User: What surface of the S1-like domain-containing protein does this 71-residue minibinder cover?

Target sequence: MGKVQDHKRSAKSKNQVDTTVQKSARADRFEVSGVVTNCLPNTMFRVQVDQSDVAQMVGRTLLGTLVGKMRLFRIRVMPGDLVKGYVSKYDLEKCKITYRSTQKTLQ

Starting binder: SNRMFRLIERLGRALGEDNEREARRAEAEIRREARRNPRYAHYHDFPDDLRAAMRDPDADVEALIRRYENQ

Folding the sequences together gives this model.
Amino acid sequence: MGKVQDHKRSAKSKNQVDTTVQKSARADRFEVSGVVTNCLPNTMFRVQVDQSDVAQMVGRTLLGTLVGKMRLFRIRVMPGDLVKGYVSKYDLEKCKITYRSTQKTLQ
Amino acid sequence: SNRMFRLIERLGRALGEDNEREARRAEAEIRREARRNPRYAHYHDFPDDLRAAMRDPDADVEALIRRYENQ
């Protein structure tokens, strides 16, 4: 199988730094979480933000898309689902959805 | 072919859909397969690693899967 490891940037040299994730890869991003209000064409979603590292984002509605791991496992996202993701500080209108919870949690 | 591969997909989908009951079932089956088949013995910890990676916005899940495949 060999050569996917080349893609990993010599994981051996930065292994622990890369697992300290938030710092190295996300200098230009920040976390948001919220609720999906609508499913849109082309596998997009409206996400109303209820929590964020950046306070000004709370209450906004963003255009969300799924990251690769969610597409890898064909994870379905529906209105009412709670999601987490990140926003590039260079595009505050969009987010990448990285995690989903359902409203099946207790009522 | 590969029961382990199907179990991994089942776990990943269950975790991504926040289906904890199904996730626990898939985890148990993965661990059972790891005990039964020496080829997959190193997968005992895979369910915990995948669960953490699915929650981490920056984790590279494909790289995690490849890492276990190459052991």

Expert: It covers the target's Lys69, Phe73, Ile75 and Arg76, along a helix and loop, and reaches the strand carrying target Arg100 and Ser101. From here on, residues belong to the binder unless I assign them to the target. Every structure and outcome here is computed, and nothing rests on measured binding.

User: Is the D49R variant a weaker or stronger partner for the target?

Expert: Stronger, by prediction, so it becomes the parent sequence, the best so far and the base for further swaps. Neither Asp49 nor Arg49, in helix 3, keeps a steady contact with the target, so the contacts don't explain the gain.

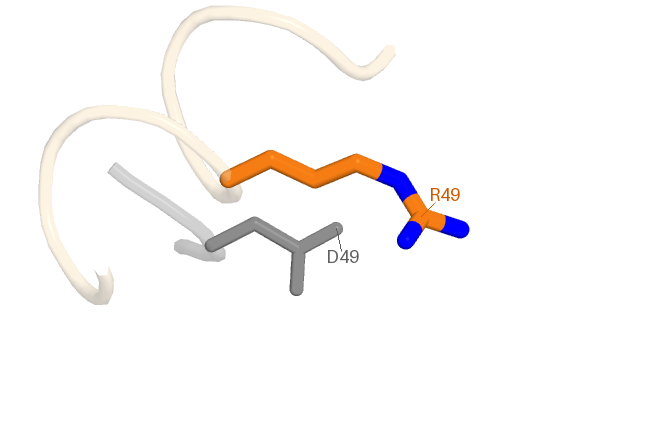
D49R has no target residue near enough to draw; close-ups show old side chains gray, new ones orange and target residues blue. In every panel, a dashed line is a polar contact in that particular model; the description keeps to bonds found in a majority of the models.

User: Tighter or looser binding after E17A/D58Q?

Expert: Looser, as modelled. Ala17 in helix 1 keeps a backbone hydrogen bond to target Arg100, but loses glutamate's packing and its salt bridge to target Arg76. In a loop, Gln58 trades salt bridges with target Arg26 and Arg29 for a hydrogen bond to target Glu31. Either lost acid could matter on this basic surface.

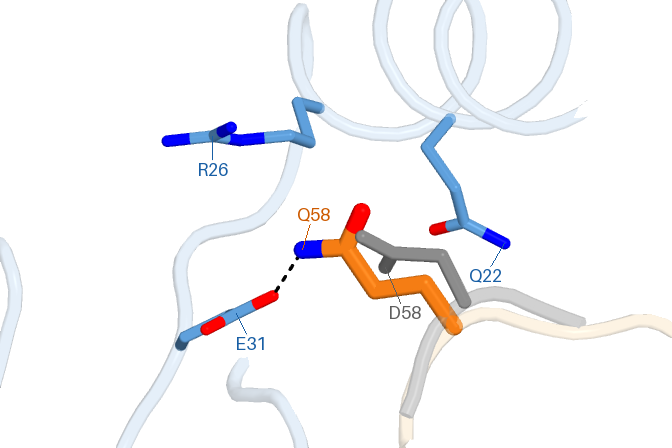
D58Q with target Gln22, Arg26 and Glu31, the old binder overlaid on the new pose.

User: Before I put G12F on the order sheet, does it hurt binding?

Expert: Yes, predicted binding suffers badly. Gly12 in helix 1 just grazes target Phe73 and Ile75, and with Phe12 the binder has no reliable placement. There is probably no room for a ring.

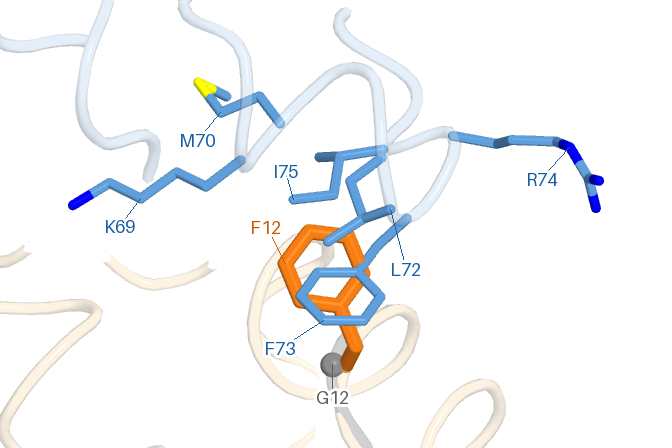
G12F overlaid on the earlier pose, with target Lys69, Met70 and Leu72 through Ile75.

User: Does E9F/A63Q make a weaker or stronger partner?

Expert: Stronger, the prediction says, and this becomes the parent sequence. Glu9 in helix 1 only brushes target Phe73 and Arg74, whereas Phe9 rests against target Leu72 and Phe73. Asp18 also gains contact with target Thr102. Position 63 in helix 4 stays off the interface, so hydrophobic packing by Phe9 is the likelier cause, though it isn't isolated.

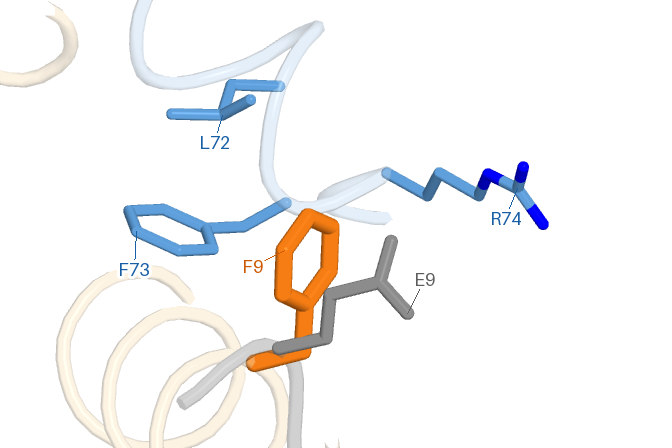
E9F beside target Leu72, Phe73 and Arg74.

User: Tighter or looser after F9E/E69M?

Expert: Looser, as computed. Restoring Glu9 gives up the packing against target Leu72 and Phe73, while binder position 69 in helix 4 has no lasting contact either way. That again suggests the ring is useful, although Met69 may contribute to the loss.

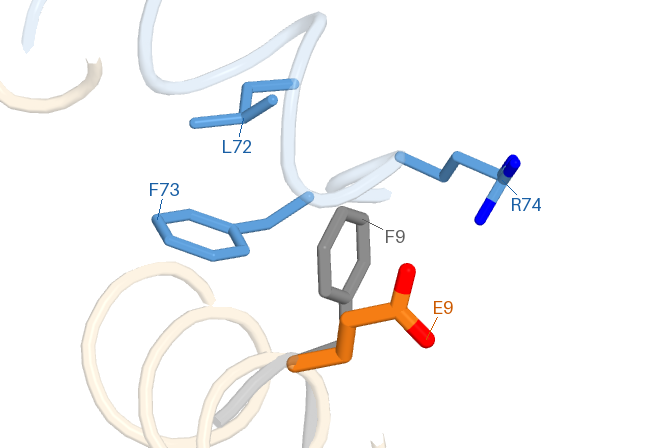
F9E beside target Leu72, Phe73 and Arg74.

User: Would ordering F9W/G12A cost me binding?

Expert: Yes, the predicted loss is large. Trp9 still meets target Leu72 and Phe73, and Ala12 now presses against that Phe73. However, Leu50 loses target Phe73 and Asp18 loses target Thr102. Extra bulk at either position may disturb the fit.

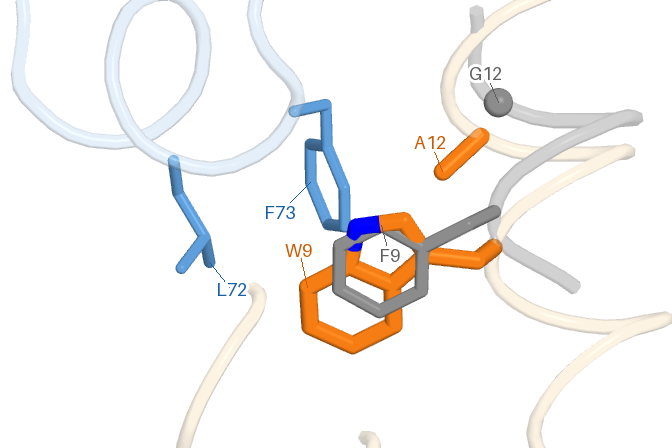
F9W/G12A with target Leu72 and Phe73.

User: Is the D18Y/D56W variant weaker or stronger?

Expert: Much weaker, as modelled. Loop residue 18 leaves target Ser101 and Thr102 for target Lys84 and Tyr99, while loop residue 56 keeps its backbone hydrogen bond to target Lys69. The binder shifts, and Glu17 loses its bonds to target Arg76. The new contacts apparently don't compensate, and neither swap can be blamed alone.

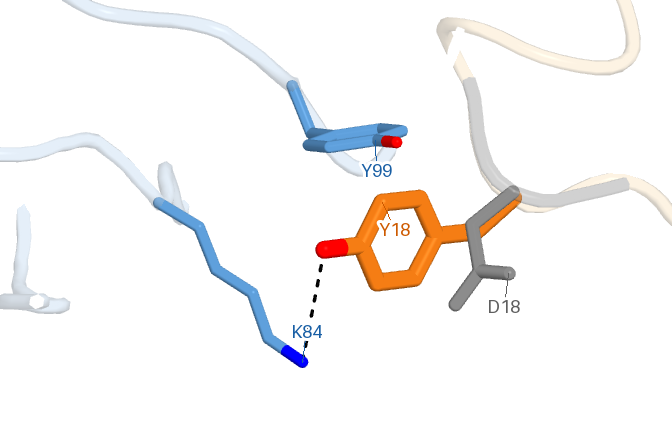
D18Y with target Lys84 and Tyr99, the old binder overlaid on the new pose.

User: Is binding tighter or looser with L50W/P57Y?

Expert: Far looser, by prediction, with no trustworthy bound arrangement. In the parent sequence, Leu50 of helix 3 leans on target Phe73, and loop residue Pro57 skims target Arg29, Lys69 and Thr98. Either aromatic might crowd the interface, and losing proline might loosen the loop.

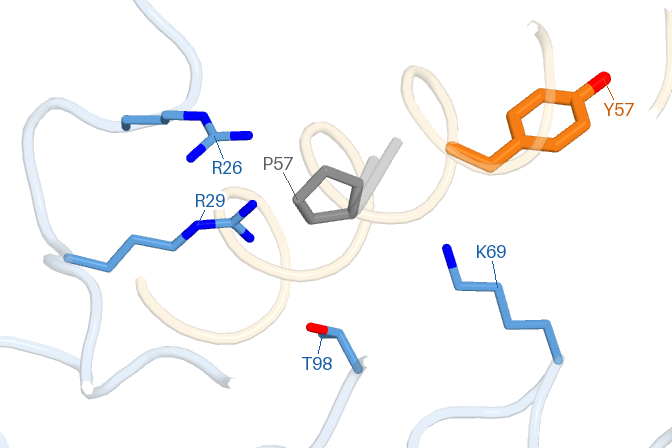
P57Y overlaid on the earlier pose, with target Arg26, Arg29, Lys69 and Thr98.

User: Before I order M54F/V61A, does it hurt binding?

Expert: Yes, binding is expected to suffer. Phe54 in helix 3 still contacts target Lys69 and Phe73 but lacks Met54's backbone hydrogen bond to that lysine. In helix 4, Val61 reaches both target residues, and Ala61 only the phenylalanine. A rigid ring and a shortened neighbour may fit less snugly.

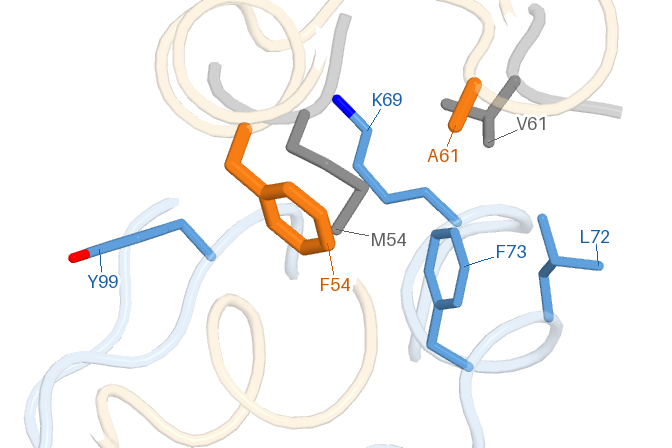
M54F/V61A with target Lys69, Leu72, Phe73 and Tyr99.

User: Is G16A a weaker or stronger partner?

Expert: Weaker, in the prediction. Gly16 in helix 1 hardly meets the target, whereas Ala16 sits against target Ile75 and hydrogen-bonds backbone to backbone with target Arg100. Glu17 gains a salt bridge to that arginine but loses its bonds to target Arg76, possibly a poor exchange.

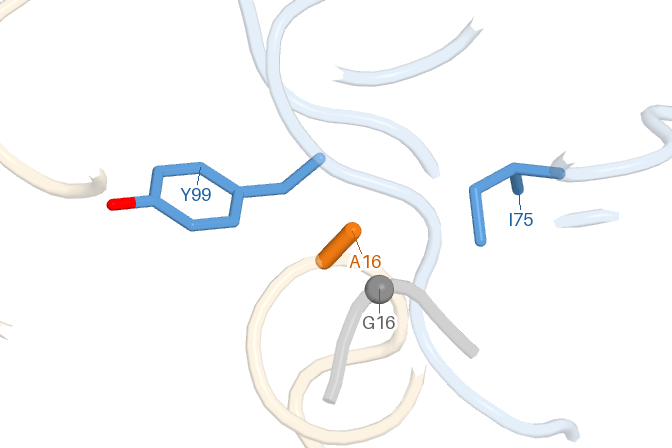
G16A with target Ile75 and Tyr99.

User: Tighter or looser after D58V?

Expert: Looser, as computed. Asp58 forms a salt bridge with target Arg29, and Val58 finds no stable partner. As a lone swap, this suggests the loop's negative charge is worth keeping.

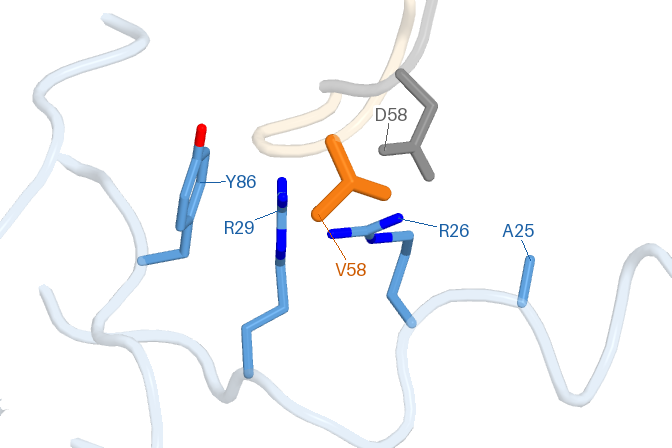
D58V with target Ala25, Arg26, Arg29 and Tyr86.

User: If L11F/V61L goes on the order sheet, does binding suffer?

Expert: Yes, severely, by prediction. Position 11 in helix 1 has no steady target contact before or after. Leu61 keeps target Lys69 but exchanges target Phe73 for Leu72. The longer side chain may fit poorly, or Phe11 may disturb the binder's own packing.

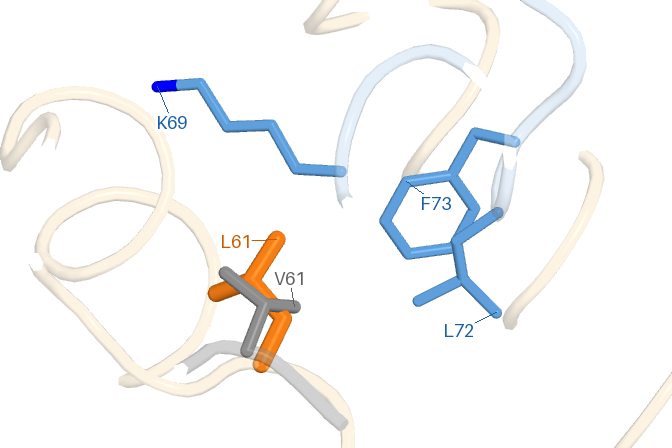
V61L with target Lys69, Leu72 and Phe73.

User: Weaker or stronger with E17F?

Expert: Weaker, as modelled. Phe17 lies against target Ile75 and Arg76 and keeps the backbone hydrogen bond to target Arg100. It lacks glutamate's salt bridge and hydrogen bond to target Arg76, and nonpolar contact seems an inadequate replacement.

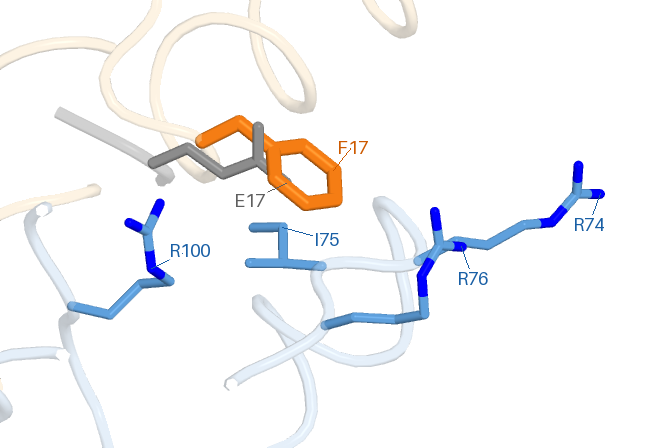
E17F with target Arg74, Ile75, Arg76 and Arg100.

User: Tighter or looser after R13E/M54F?

Expert: Much looser, the prediction says. Glu13 in helix 1 removes a positive charge near target Arg76, but gives up arginine's packing against target Ile75 and Arg76. Phe54 loses target Lys69, and Glu17 loses its bonds to target Arg76. Any relief of repulsion seems outweighed, though the swaps' effects can't be separated.

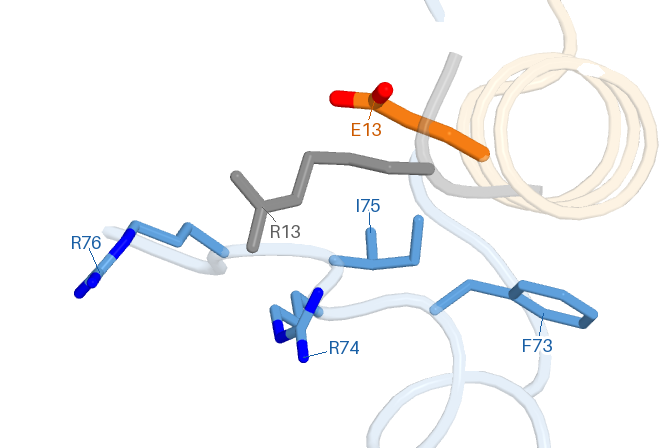
R13E with target Phe73, Arg74, Ile75 and Arg76.

User: Before I order G12L/R55E, does it hurt binding?

Expert: Yes, predicted binding falls sharply, and no dependable pose emerges. Arg55 in helix 3 has no regular target contact to lose, so crowding by Leu12 near target Phe73 is the more plausible cause.

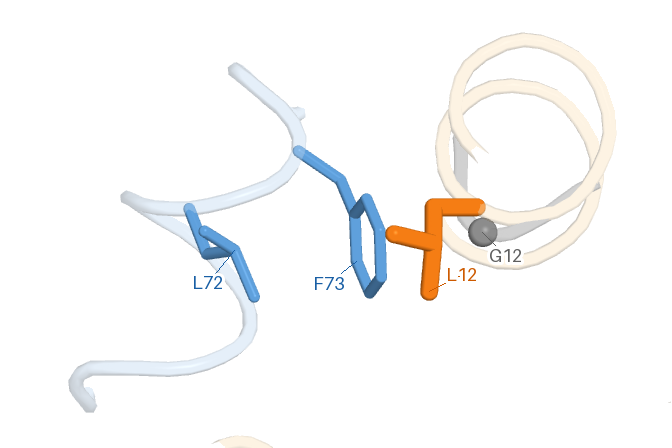
G12L overlaid on the earlier pose, with target Leu72 and Phe73.

User: Is the G12L/L50I variant weaker or stronger?

Expert: Far weaker, as computed, and again its placement is uncertain. Both Gly12 and Leu50 lie by target Phe73. Isoleucine's branching may matter, but every variant that enlarges position 12 fares much worse, suggesting tight clearance there.

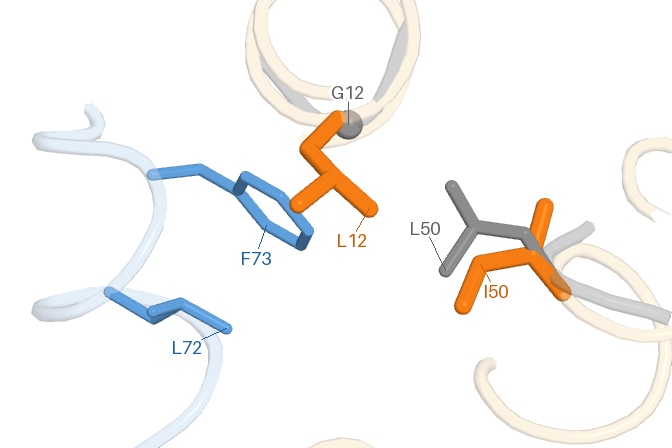
G12L/L50I overlaid on the earlier pose, with target Leu72 and Phe73.

User: Tighter or looser with M54V/P57Q?

Expert: Far looser, by prediction. Val54 keeps the backbone hydrogen bond but loses methionine's packing against target Lys69 and Phe73. Gln57 adds hydrogen bonds to target Arg29 and Gly85 and contacts target Glu31, Tyr86 and Thr98, while Glu17 lets go of target Arg76. Gains at the loop apparently cannot cover these losses.

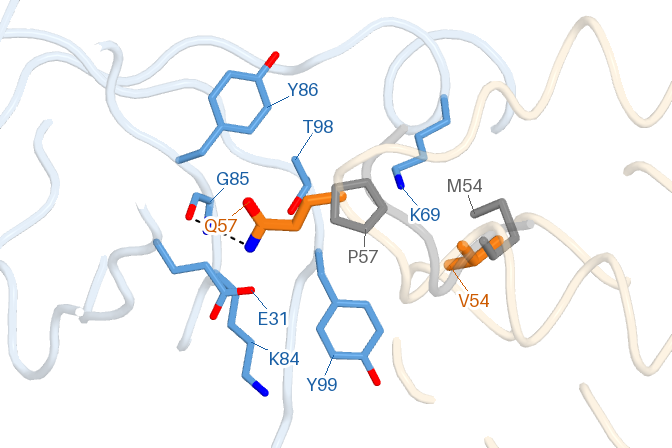
M54V/P57Q with target residues including Glu31, Lys69, Gly85, Tyr86 and Thr98.

User: Before G16A/D18M goes on the order sheet, does it hurt binding?

Expert: No, it is predicted to help, and it becomes the parent sequence. Ala16 again meets target Ile75 and Arg100, and Glu17 switches its salt bridge from target Arg76 to Arg100. Met18 keeps target Ser101 and trades target Thr102 for Lys84 and Tyr99, whose nonpolar parts may suit its flexible chain. Met54 gains a backbone hydrogen bond to target Tyr99. Since G16A alone fares worse, D18M makes the difference here, though it is untested without Ala16.

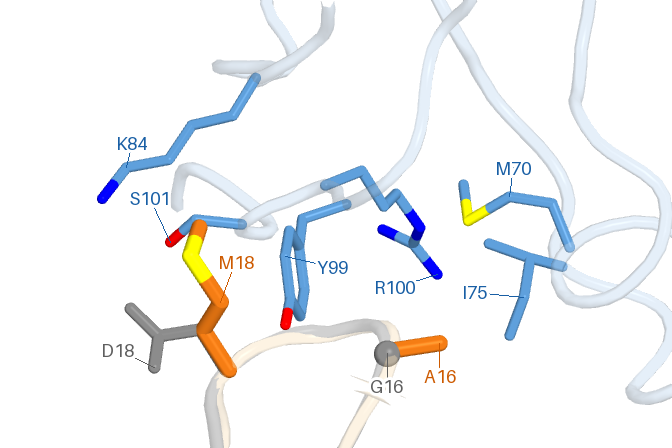
G16A/D18M with target Met70, Ile75, Lys84 and Tyr99 through Ser101, the old binder overlaid on the new pose.

User: Is A16W/I65V a weaker or stronger partner?

Expert: Much weaker, as modelled. Trp16 keeps alanine's contacts and spreads across target Leu66, Val77 and Ile97 through Arg100. But Arg13 and Glu17 lose target Ile75, and Met18 loses target Lys84. In helix 4, Val65 meets target Leu72 instead of Phe73. Tryptophan may displace its neighbours, or the shorter valine may be costly.

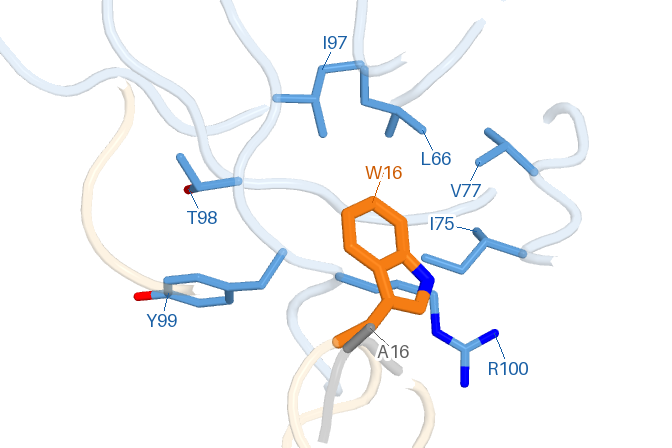
A16W with target Leu66, Ile75, Val77 and Ile97 through Arg100.

User: Which design comes out best overall?

Expert: The one carrying E9F/G16A/D18M/D49R/A63Q, which is predicted to bind far better than the start and has a confidently modelled interface.

Its sequence: SNRMFRLIFRLGRALAEMNEREARRAEAEIRREARRNPRYAHYHDFPDRLRAAMRDPDADVEQLIRRYENQ

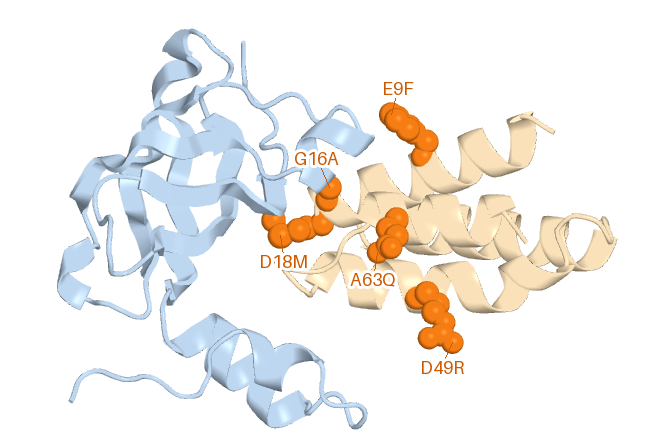
The final complex, target pale blue and binder pale orange, with side chains that differ from the start as orange spheres.

User: So what does this target want from a binder?

Expert: The predictions favor a fitted hydrophobic surround for target Phe73: aromatic Phe9, flexible Met54, and branched Val61 and Ile65. Arg13 adds packing against target Phe73 and Ile75, and hydrogen-bonds to the backbone of target Phe73 and Arg74. Along the target's strands, they favor small Ala16, backbone-bonded to target Arg100, provided it comes with Met18 against target Lys84, Tyr99 and Ser101. Acids are preferred at positions 17 and 58, which end up pairing with target Arg100 and Arg29. Arg49 is favored for reasons the contacts don't show.

They argue against anything larger than glycine at position 12 and against removing either acid. Variants that add tryptophan or reshape positions 50, 54, 61 or 65 also fare worse, although that evidence comes from paired swaps. Extra contacts are not enough, and seem most useful when they preserve the packing around target Phe73 and Ile75.